# Changing a nanobody against a Microcella cupin protein

The target is the (S)-ureidoglycine aminohydrolase cupin domain-containing protein from Microcella.

Target sequence: MPTTVLLRNAPEHAIAAFAPKPTTLTPGQSEGVTDVWAAPGVSPGPVEAGIWEATAGSFTATRDGYHEICYLVSGRVTLVEDGEDPLELQAGDLFVTPAGWRGVWHVHEPLRKVFVIIPTA

Starting nanobody, numbered sequentially along the chain: DVQLVESGGGLVNPGGSLRLSCAASGRSSSFLAMGWFRQAPGKEREFVVAIRRYESSLDAVSLEGRFTISRDNAKNTVYLQINSLRPEDTAVYYCASIEGGIFDLLSDEENFDYWGQGTLVTVSS

Co-folded model of the target and the binder:
């Protein structure tokens, strides 16, 4: 039976643990995630939603086999997609890193986002 | 539902390596994360390492870099590479998966919905 899944107050939600960001270019950068929902039984994989935060620093990222819709709750970041001009983003911005996206995130202050992951067929 | 089947355990000399596999079947496309726990004789089961299905970063290195998890999403399989084995690594290794719900700790075994039967790794002395 479907039921509403609720995480209250995404901006103030306390993420329980942070771990080193594996693709970081900045020693000591960490990240944390609270997963809110995954769509069961969806092929090729679940549609996922959650909250993510990282400390300041730079890291590499890819989107192999999925799109990611992002809404920035707090912080500032510069995205440098391979072959593209830098993109400056801040709290309140809604953006998509589509499947195949590759680049570097330069996080200027603790960055929190709500994300939705949509797998590609 | 989901079934998890571990393989690759066995007897190995100290300093050796093993690669464990965990294949998921059933509603395999619905897992958020998969990981490994272990239980040594007389001890409580403990978290080893886990990996999220879509995260490109690897939250996946544990125990001083000796344990590495990787995934093959097309086969719904995760692998645990265990290097530089020591006698204290002797344990039953369990694969586990998280299908959904609100959680924020991959190390909290209460968040894992499905468990394999375990595969024994024995490091001789």
């Amino acid at each position: 039976m479907p039921t509403t899944v609720l995480l209250r107050n995404a901006p103030e939600h306390a993420i329980a643990a942070f771990a080193p960001k594996p693709t970081t270019l900045t020693p000591g950068q960490s990240e944390g995630v609270t997963d809110v929902w995954a769509a069961p039984g969806v092929s090729p994989g679940p549609v996922e939603a959650g909250i993510w935060e990282a400390t300041a620093g730079s890291f590499t990222a890819t989107r192999d086999g999925y799109h990611e819709i992002c809404y920035l709750v707090s912080g500032r970041v510069t995205l440098v997609e391979d072959g593209e001009d830098p993109l400056e983003l801040q709290a309140g911005d809604l953006f998509v890193t589509p499947a195949g996206w590759r680049g570097v995130w330069h996080v200027h202050e603790p960055l929190r986002k709500v994300f939705v992951i949509i797998p590609t067929a | 539902d989901v079934q998890l089947v571990e393989s690759g355990g066995g007897l190995v000399n100290p300093g050796g390596s093993l690669r464990l596999s965990c294949a998921a079947s059933g509603r395999s496309s619905s897992f958020l994360a998969m990981g490994w726990f272990r239980q040594a004789p007389g001890k409580e089961r403990e978290f080893v390492v886990a990996i999220r299905r879509y995260e490109s970063s690897l939250d996946a290195v544990s125990l001083e870099g000796r344990f590495t998890i990787s995934r093959d999403n097309a086969k719904n399989t995760v692998y645990l590479q265990i290097n530089s084995l020591r006698p204290e690594d002797t344990a039953v290794y369990y694969c586990a998966s998280i299908e959904g719900g609100i959680f924020d700790l991959l190390s909290d075994e209460e968040n894992f919905d499905y468990w394999g039967q375990g595969t024994l790794v024995t490091v001789s002395s």

Every structure and shift in binding described here is a computed prediction, unconfirmed by measurement.

## S56->V, S57->W, F103->Y

In the binder's CDR2, S56 grazes target Y66 and S57 grazes target P22. In CDR3, F103 rests against target D35, sharing a backbone hydrogen bond. Is this mutant worth synthesizing for tighter binding?

Prediction: No, it probably binds worse. No reliable pose emerges to explain why, and the starting sequence remains the working design.

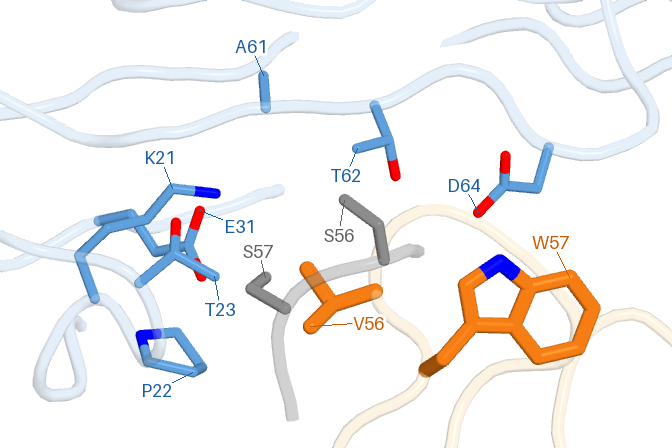
S56->V and S57->W near target P22, T23 and T62, with old side chains gray, new ones orange and target residues blue. These views use one predicted model apiece and draw its polar contacts as dashes; only those that persist from model to model count as bonds in the text.

## S30->A, S57->R, F103->L

Binder S30, in CDR1, brushes target P46, while S57 lies near target P22 and F103 against target D35. Do these changes improve binding?

Prediction: No, binding is expected to decline. The mutant cannot be placed confidently. Both mutants so far replace S57 and F103, so either position could be responsible.

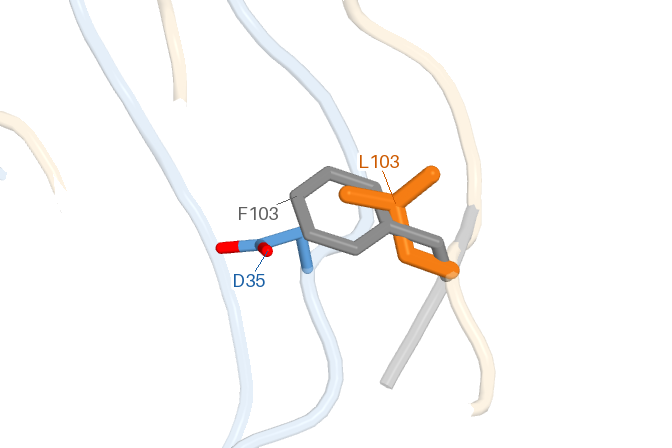
F103->L beside target D35.

## S30->N, L32->H, S57->A

Binder L32, in CDR1, lies against target D35, A38 and E48, while both serines make only glancing contact. Would binding suffer with these changes?

Prediction: No, modelled binding improves greatly, and this becomes the working design.

The pose shifts. H32 hydrogen-bonds to target D35 and E48, and N30 skims the target's G41–P46 loop. A57 settles against target E31–V33, and both its backbone and binder S56 hydrogen-bond to target E31. Histidine plausibly suits two carboxylates better than leucine, whose side chain cannot hydrogen-bond, though no change is tested alone.

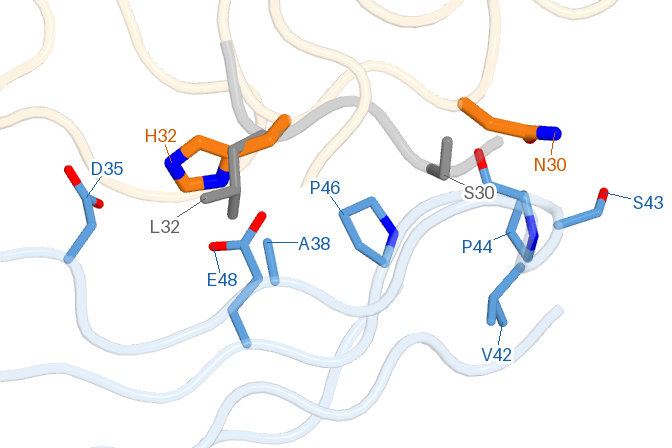
L32->H and S30->N near target D35, E48 and V42.

## H32->L, L58->G, I102->T

Binder H32 bridges target D35 and E48, L58 grazes target A19, and I102 leans on target V5. Does this mutant outperform the working design?

Prediction: No, it is computed to underperform badly. It has no dependable pose, so loss of the histidine's bonds is only a suspected cause.

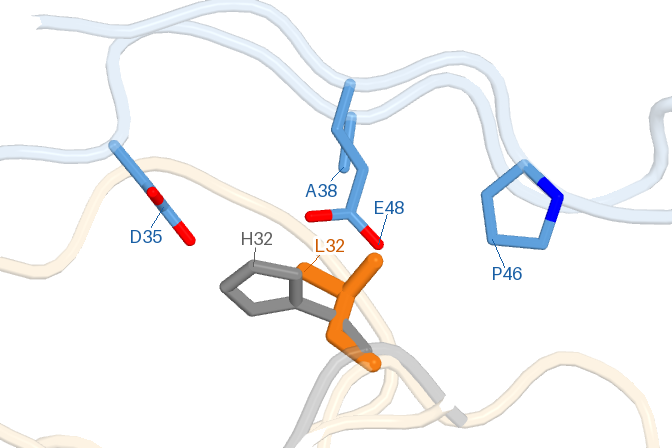
H32->L among target D35, A38 and E48.

## F31->Y, I102->T, S107->L

Binder F31 brushes target P46, I102 meets target V5, and S107 has no lasting contact. How would these changes affect the interaction?

Prediction: They likely leave it about the same, and are not kept. Y31 still brushes target P46, T102 lightly touches target V5, V36 and W37, and L107 finds no partner. Isoleucine seems dispensable at 102.

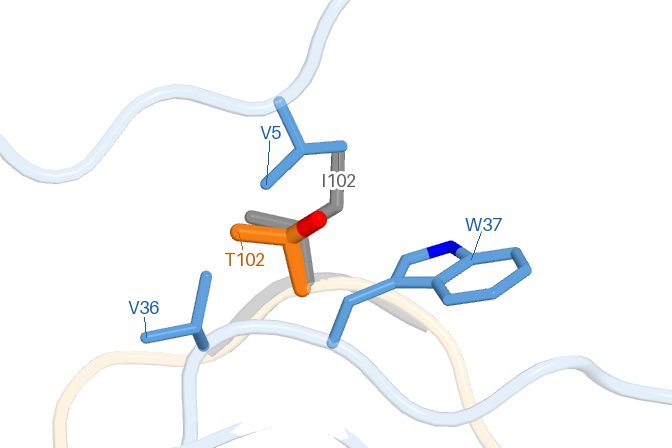
I102->T near target V5, V36 and W37.

## H32->L, A57->T, L58->G

Binder H32 bonds to target D35 and E48, A57 fits against target E31–V33, and L58 skims target A19. Is this mutant worth making?

Prediction: No, it probably binds worse. In a shifted pose, L32 touches target A38, P46 and E48 without hydrogen bonds, T57 moves onto target F115, and G58 grazes target E31. Both mutants restoring leucine fare worse, which argues for histidine, although both also carry L58->G.

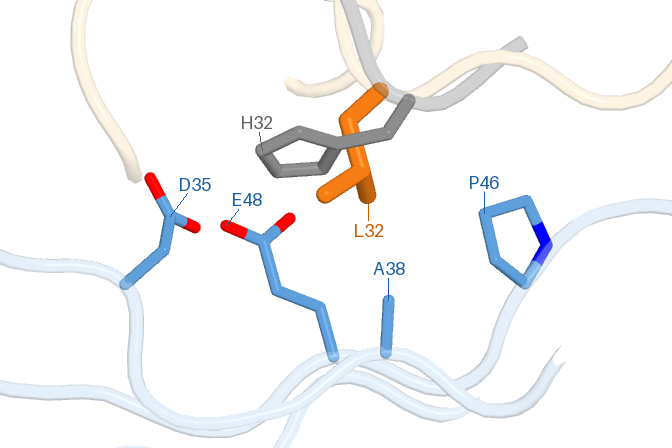
H32->L beside target A38, P46 and E48.

## N30->D, Y54->F, S56->N

Binder N30 skims the target's G41–P46 loop, Y54 nestles against target Y66, I117 and P119, and S56 hydrogen-bonds to target K21 and E31. Is binding improved over the working design?

Prediction: No, predicted binding declines. D30 gains a bond to the target G45 backbone and F54 keeps the ring's contacts, but N56 loses both serine bonds. That loss is the likeliest cost, perhaps because asparagine is too long.

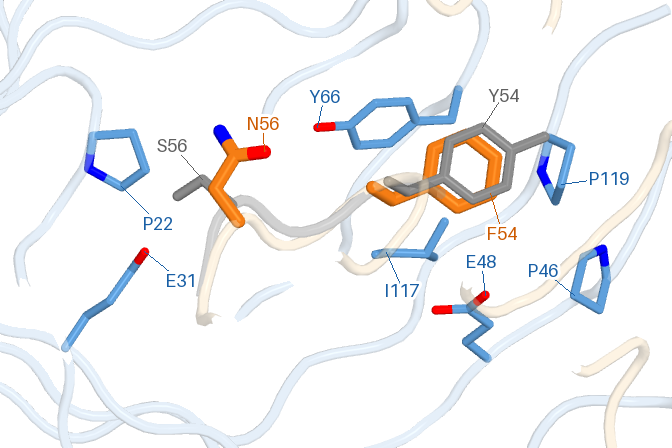
Y54->F and S56->N near target Y66, I117, P22 and E31.

## Y54->M, S56->T, G100->K

Binder Y54 bonds through its backbone to target Y66, S56 engages target K21 and E31, and G100 grazes target A38 and P40. Would these changes hurt binding?

Prediction: Yes, binding is expected to suffer severely. No trustworthy pose results. Losing the flat ring or crowding either small position could contribute.

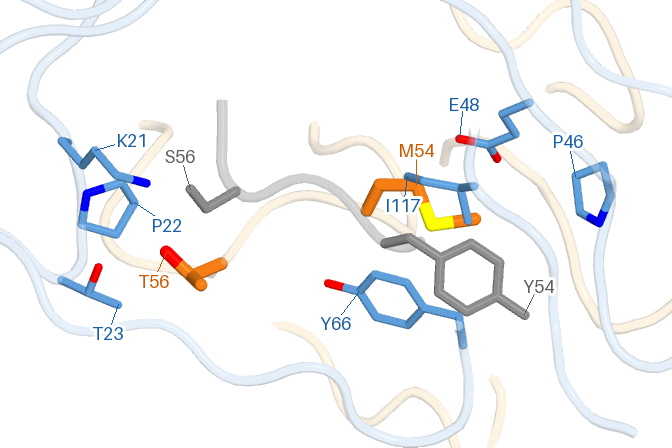
Y54->M and S56->T laid onto the earlier design's pose, near target K21, Y66 and I117.

## F31->Y, I102->T, D104->T

Binder F31 lies near target P46, I102 rests on target V5, and D104 now has no steady partner. Does this mutant outperform the working design?

Prediction: Yes, it is predicted to bind better, and all three changes carry forward.

Y31 and T102 keep the old contacts, while T104 forms a backbone-to-backbone hydrogen bond with target D35. The first two changes were neutral alongside S107->L, which points to D104->T. Removing a negative charge may let CDR3 approach this acidic part of the target strand.

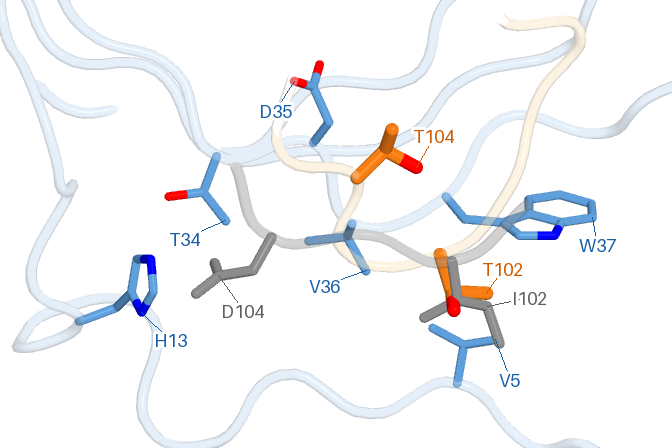
I102->T and D104->T near target V5, D35 and V36.

## Y31->F, Y54->W, G101->V

Binder Y31 brushes target P46, Y54 sits against target Y66, I117 and P119, and G101 pairs backbones with target A38. What would these changes do to the interaction?

Prediction: They would likely weaken it sharply. No convincing pose is found, though extra bulk at 54 or 101 is a reasonable suspect.

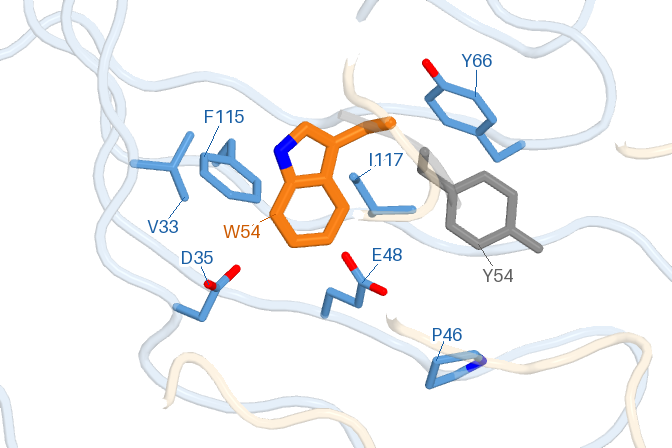
Y54->W laid onto the earlier design's pose, near target Y66, F115 and I117.

## A57->T, T102->L, T104->D

The backbones of binder A57 and T104 bond to target E31 and D35 respectively, and T102 contacts target V5. Is this mutant worth synthesizing?

Prediction: No, it probably binds far worse. T57 loses steady contact, L102 and D104 merely graze the target, and binder Y54 loses its bond to target Y66. Branching at 57 and renewed charge repulsion at 104 may both contribute.

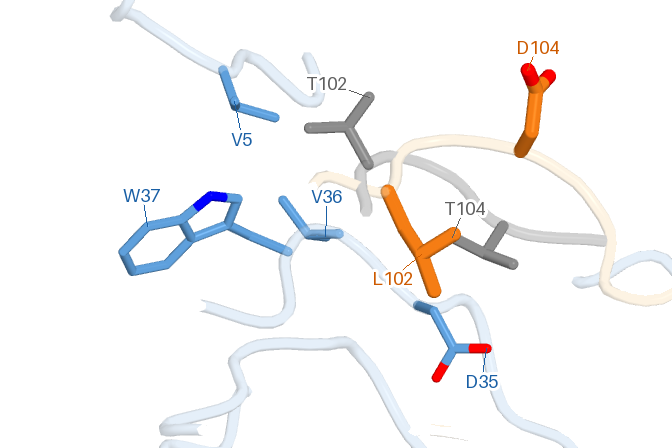
T102->L and T104->D near target V5, D35 and V36.

## E55->L, N111->D, F112->Y

Binder E55 sits close to another acid, target E68. N111 and F112, in CDR3, make no lasting target contact. Does this mutant improve binding?

Prediction: Yes, computed binding improves, and this becomes the working design.

L55 lies against target V33, F115 and I117, while D111 and Y112 remain unengaged. Trading repulsion for hydrophobic contact probably explains the gain, although E55->L is not tested alone.

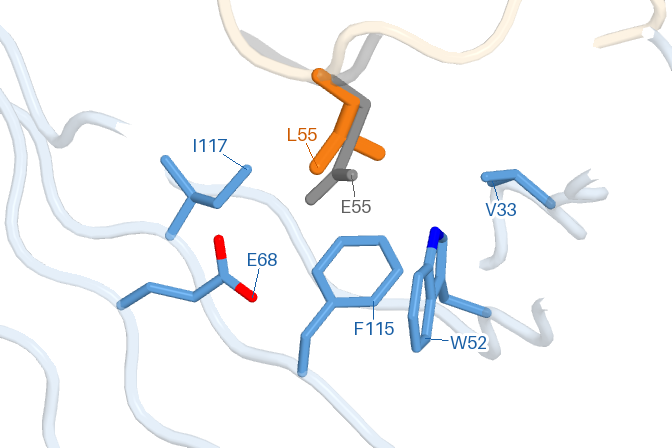
E55->L among target V33, E68, F115 and I117.

## N30->Q, G101->W, F103->Y

Binder N30 now bonds to the backbone of target V42, and G101 to that of target A38. F103 nestles among target V5, L6, L7, T34 and V36. Would binding suffer?

Prediction: Yes, modelled binding suffers greatly. Q30 loses its bond, while W101 keeps its own. Y103 bonds to the target L6 backbone but gives up the ring's packing and a backbone bond to target D35. The hydroxyl may fit this largely nonpolar patch poorly.

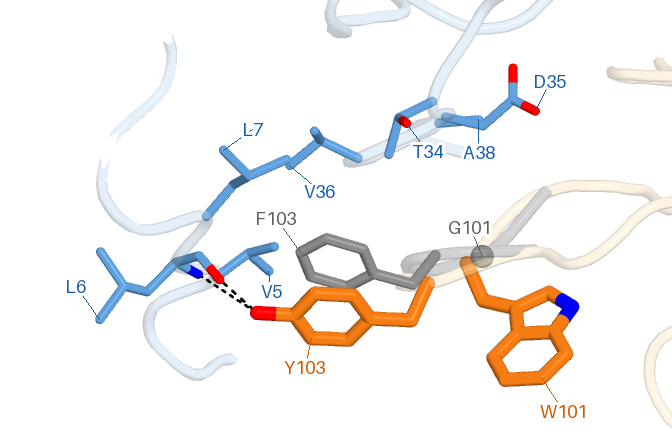
F103->Y and G101->W near target L6, V36 and A38.

## R27->V, S29->G, G101->A

In the binder's CDR1, R27 grazes target G41 and S29 has no steady partner. G101 pairs with target A38. Does this mutant beat the working design?

Prediction: No, it is expected to underperform. A101 keeps the backbone bond and adds packing against target A38, while V27 and G29 make no stable contact. The contacts do not explain the decline.

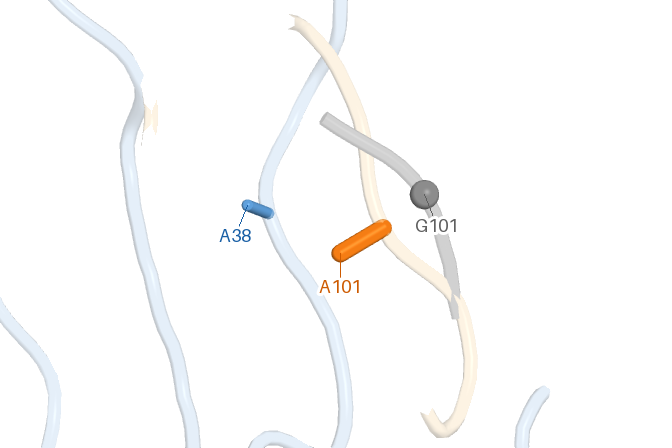
G101->A beside target A38.

## R52->V, S56->D, G100->T

Binder R52 rests on target V33 and forms a salt bridge with target D35. S56 bonds to target K21 and E31, and G100 skims target A38 and P40. How would the interaction respond?

Prediction: It would likely weaken greatly. No pose is reliable, but valine cannot form the salt bridge, and D56 might repel target E31.

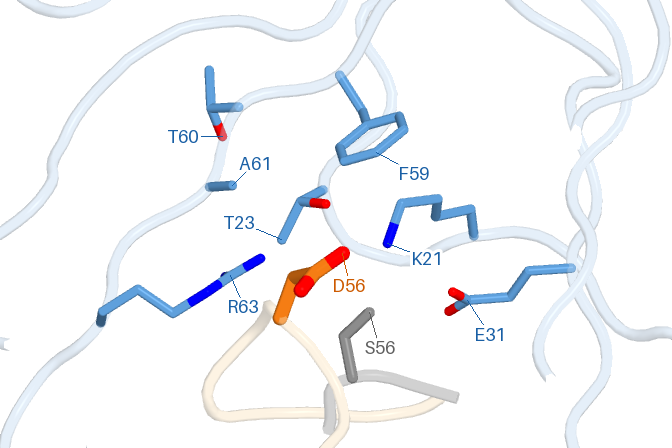
S56->D laid onto the earlier design's pose, near target K21 and E31.

## G100->P, G101->Y, F103->E

Both binder glycines lie by target A38, and F103 covers target V5–L7, T34 and V36. Is this mutant worth making for tighter binding?

Prediction: No, it probably binds far worse. P100 and Y101 both gain packing, including against target P40, but E103 loses all steady contact. The additions apparently cannot offset putting a charge in place of the ring.

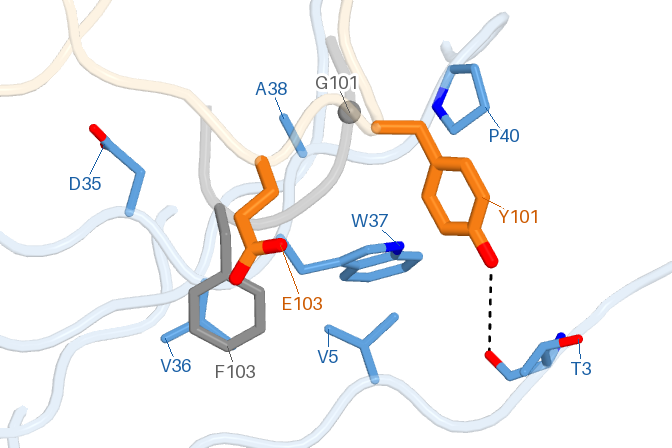
F103->E and G101->Y near target V5, V36, W37 and P40.

## What this target wants from a binder

The best design carries S30->N, F31->Y, L32->H, E55->L, S57->A, I102->T, D104->T, N111->D and F112->Y, and is predicted to bind far better than the start.

Final sequence: DVQLVESGGGLVNPGGSLRLSCAASGRSSNYHAMGWFRQAPGKEREFVVAIRRYLSALDAVSLEGRFTISRDNAKNTVYLQINSLRPEDTAVYYCASIEGGTFTLLSDEEDYDYWGQGTLVTVSS

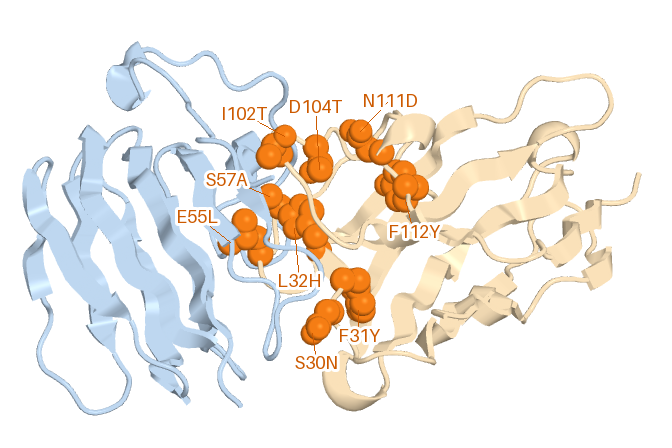
The final complex, with the target pale blue, the binder pale orange and side chains that differ from the start as orange spheres.

Because changes come in threes, preferences at single positions are inferences. Facing target D35 and E48, the predictions favor hydrogen-bond donors: binder H32 reaches both, and R52 adds a salt bridge to the first. Binder N30 offers a short amide to the target V42 backbone.

In CDR2, they favor a ring at 54 against target Y66, I117 and P119, and leucine at 55 against target V33, F115 and I117. Beside target E31, they favor the binder's small S56 and A57.

In CDR3, they favor glycine at 101 and phenylalanine at 103, whose backbones pair with the target's D35–A38 strand while the ring covers target V5–L7. Threonine serves at 102 and 104.

The predictions argue against acids at binder positions 55, 103 and 104, larger side chains at 56, 57, 100 and 101, and replacing H32, Y54 or F103.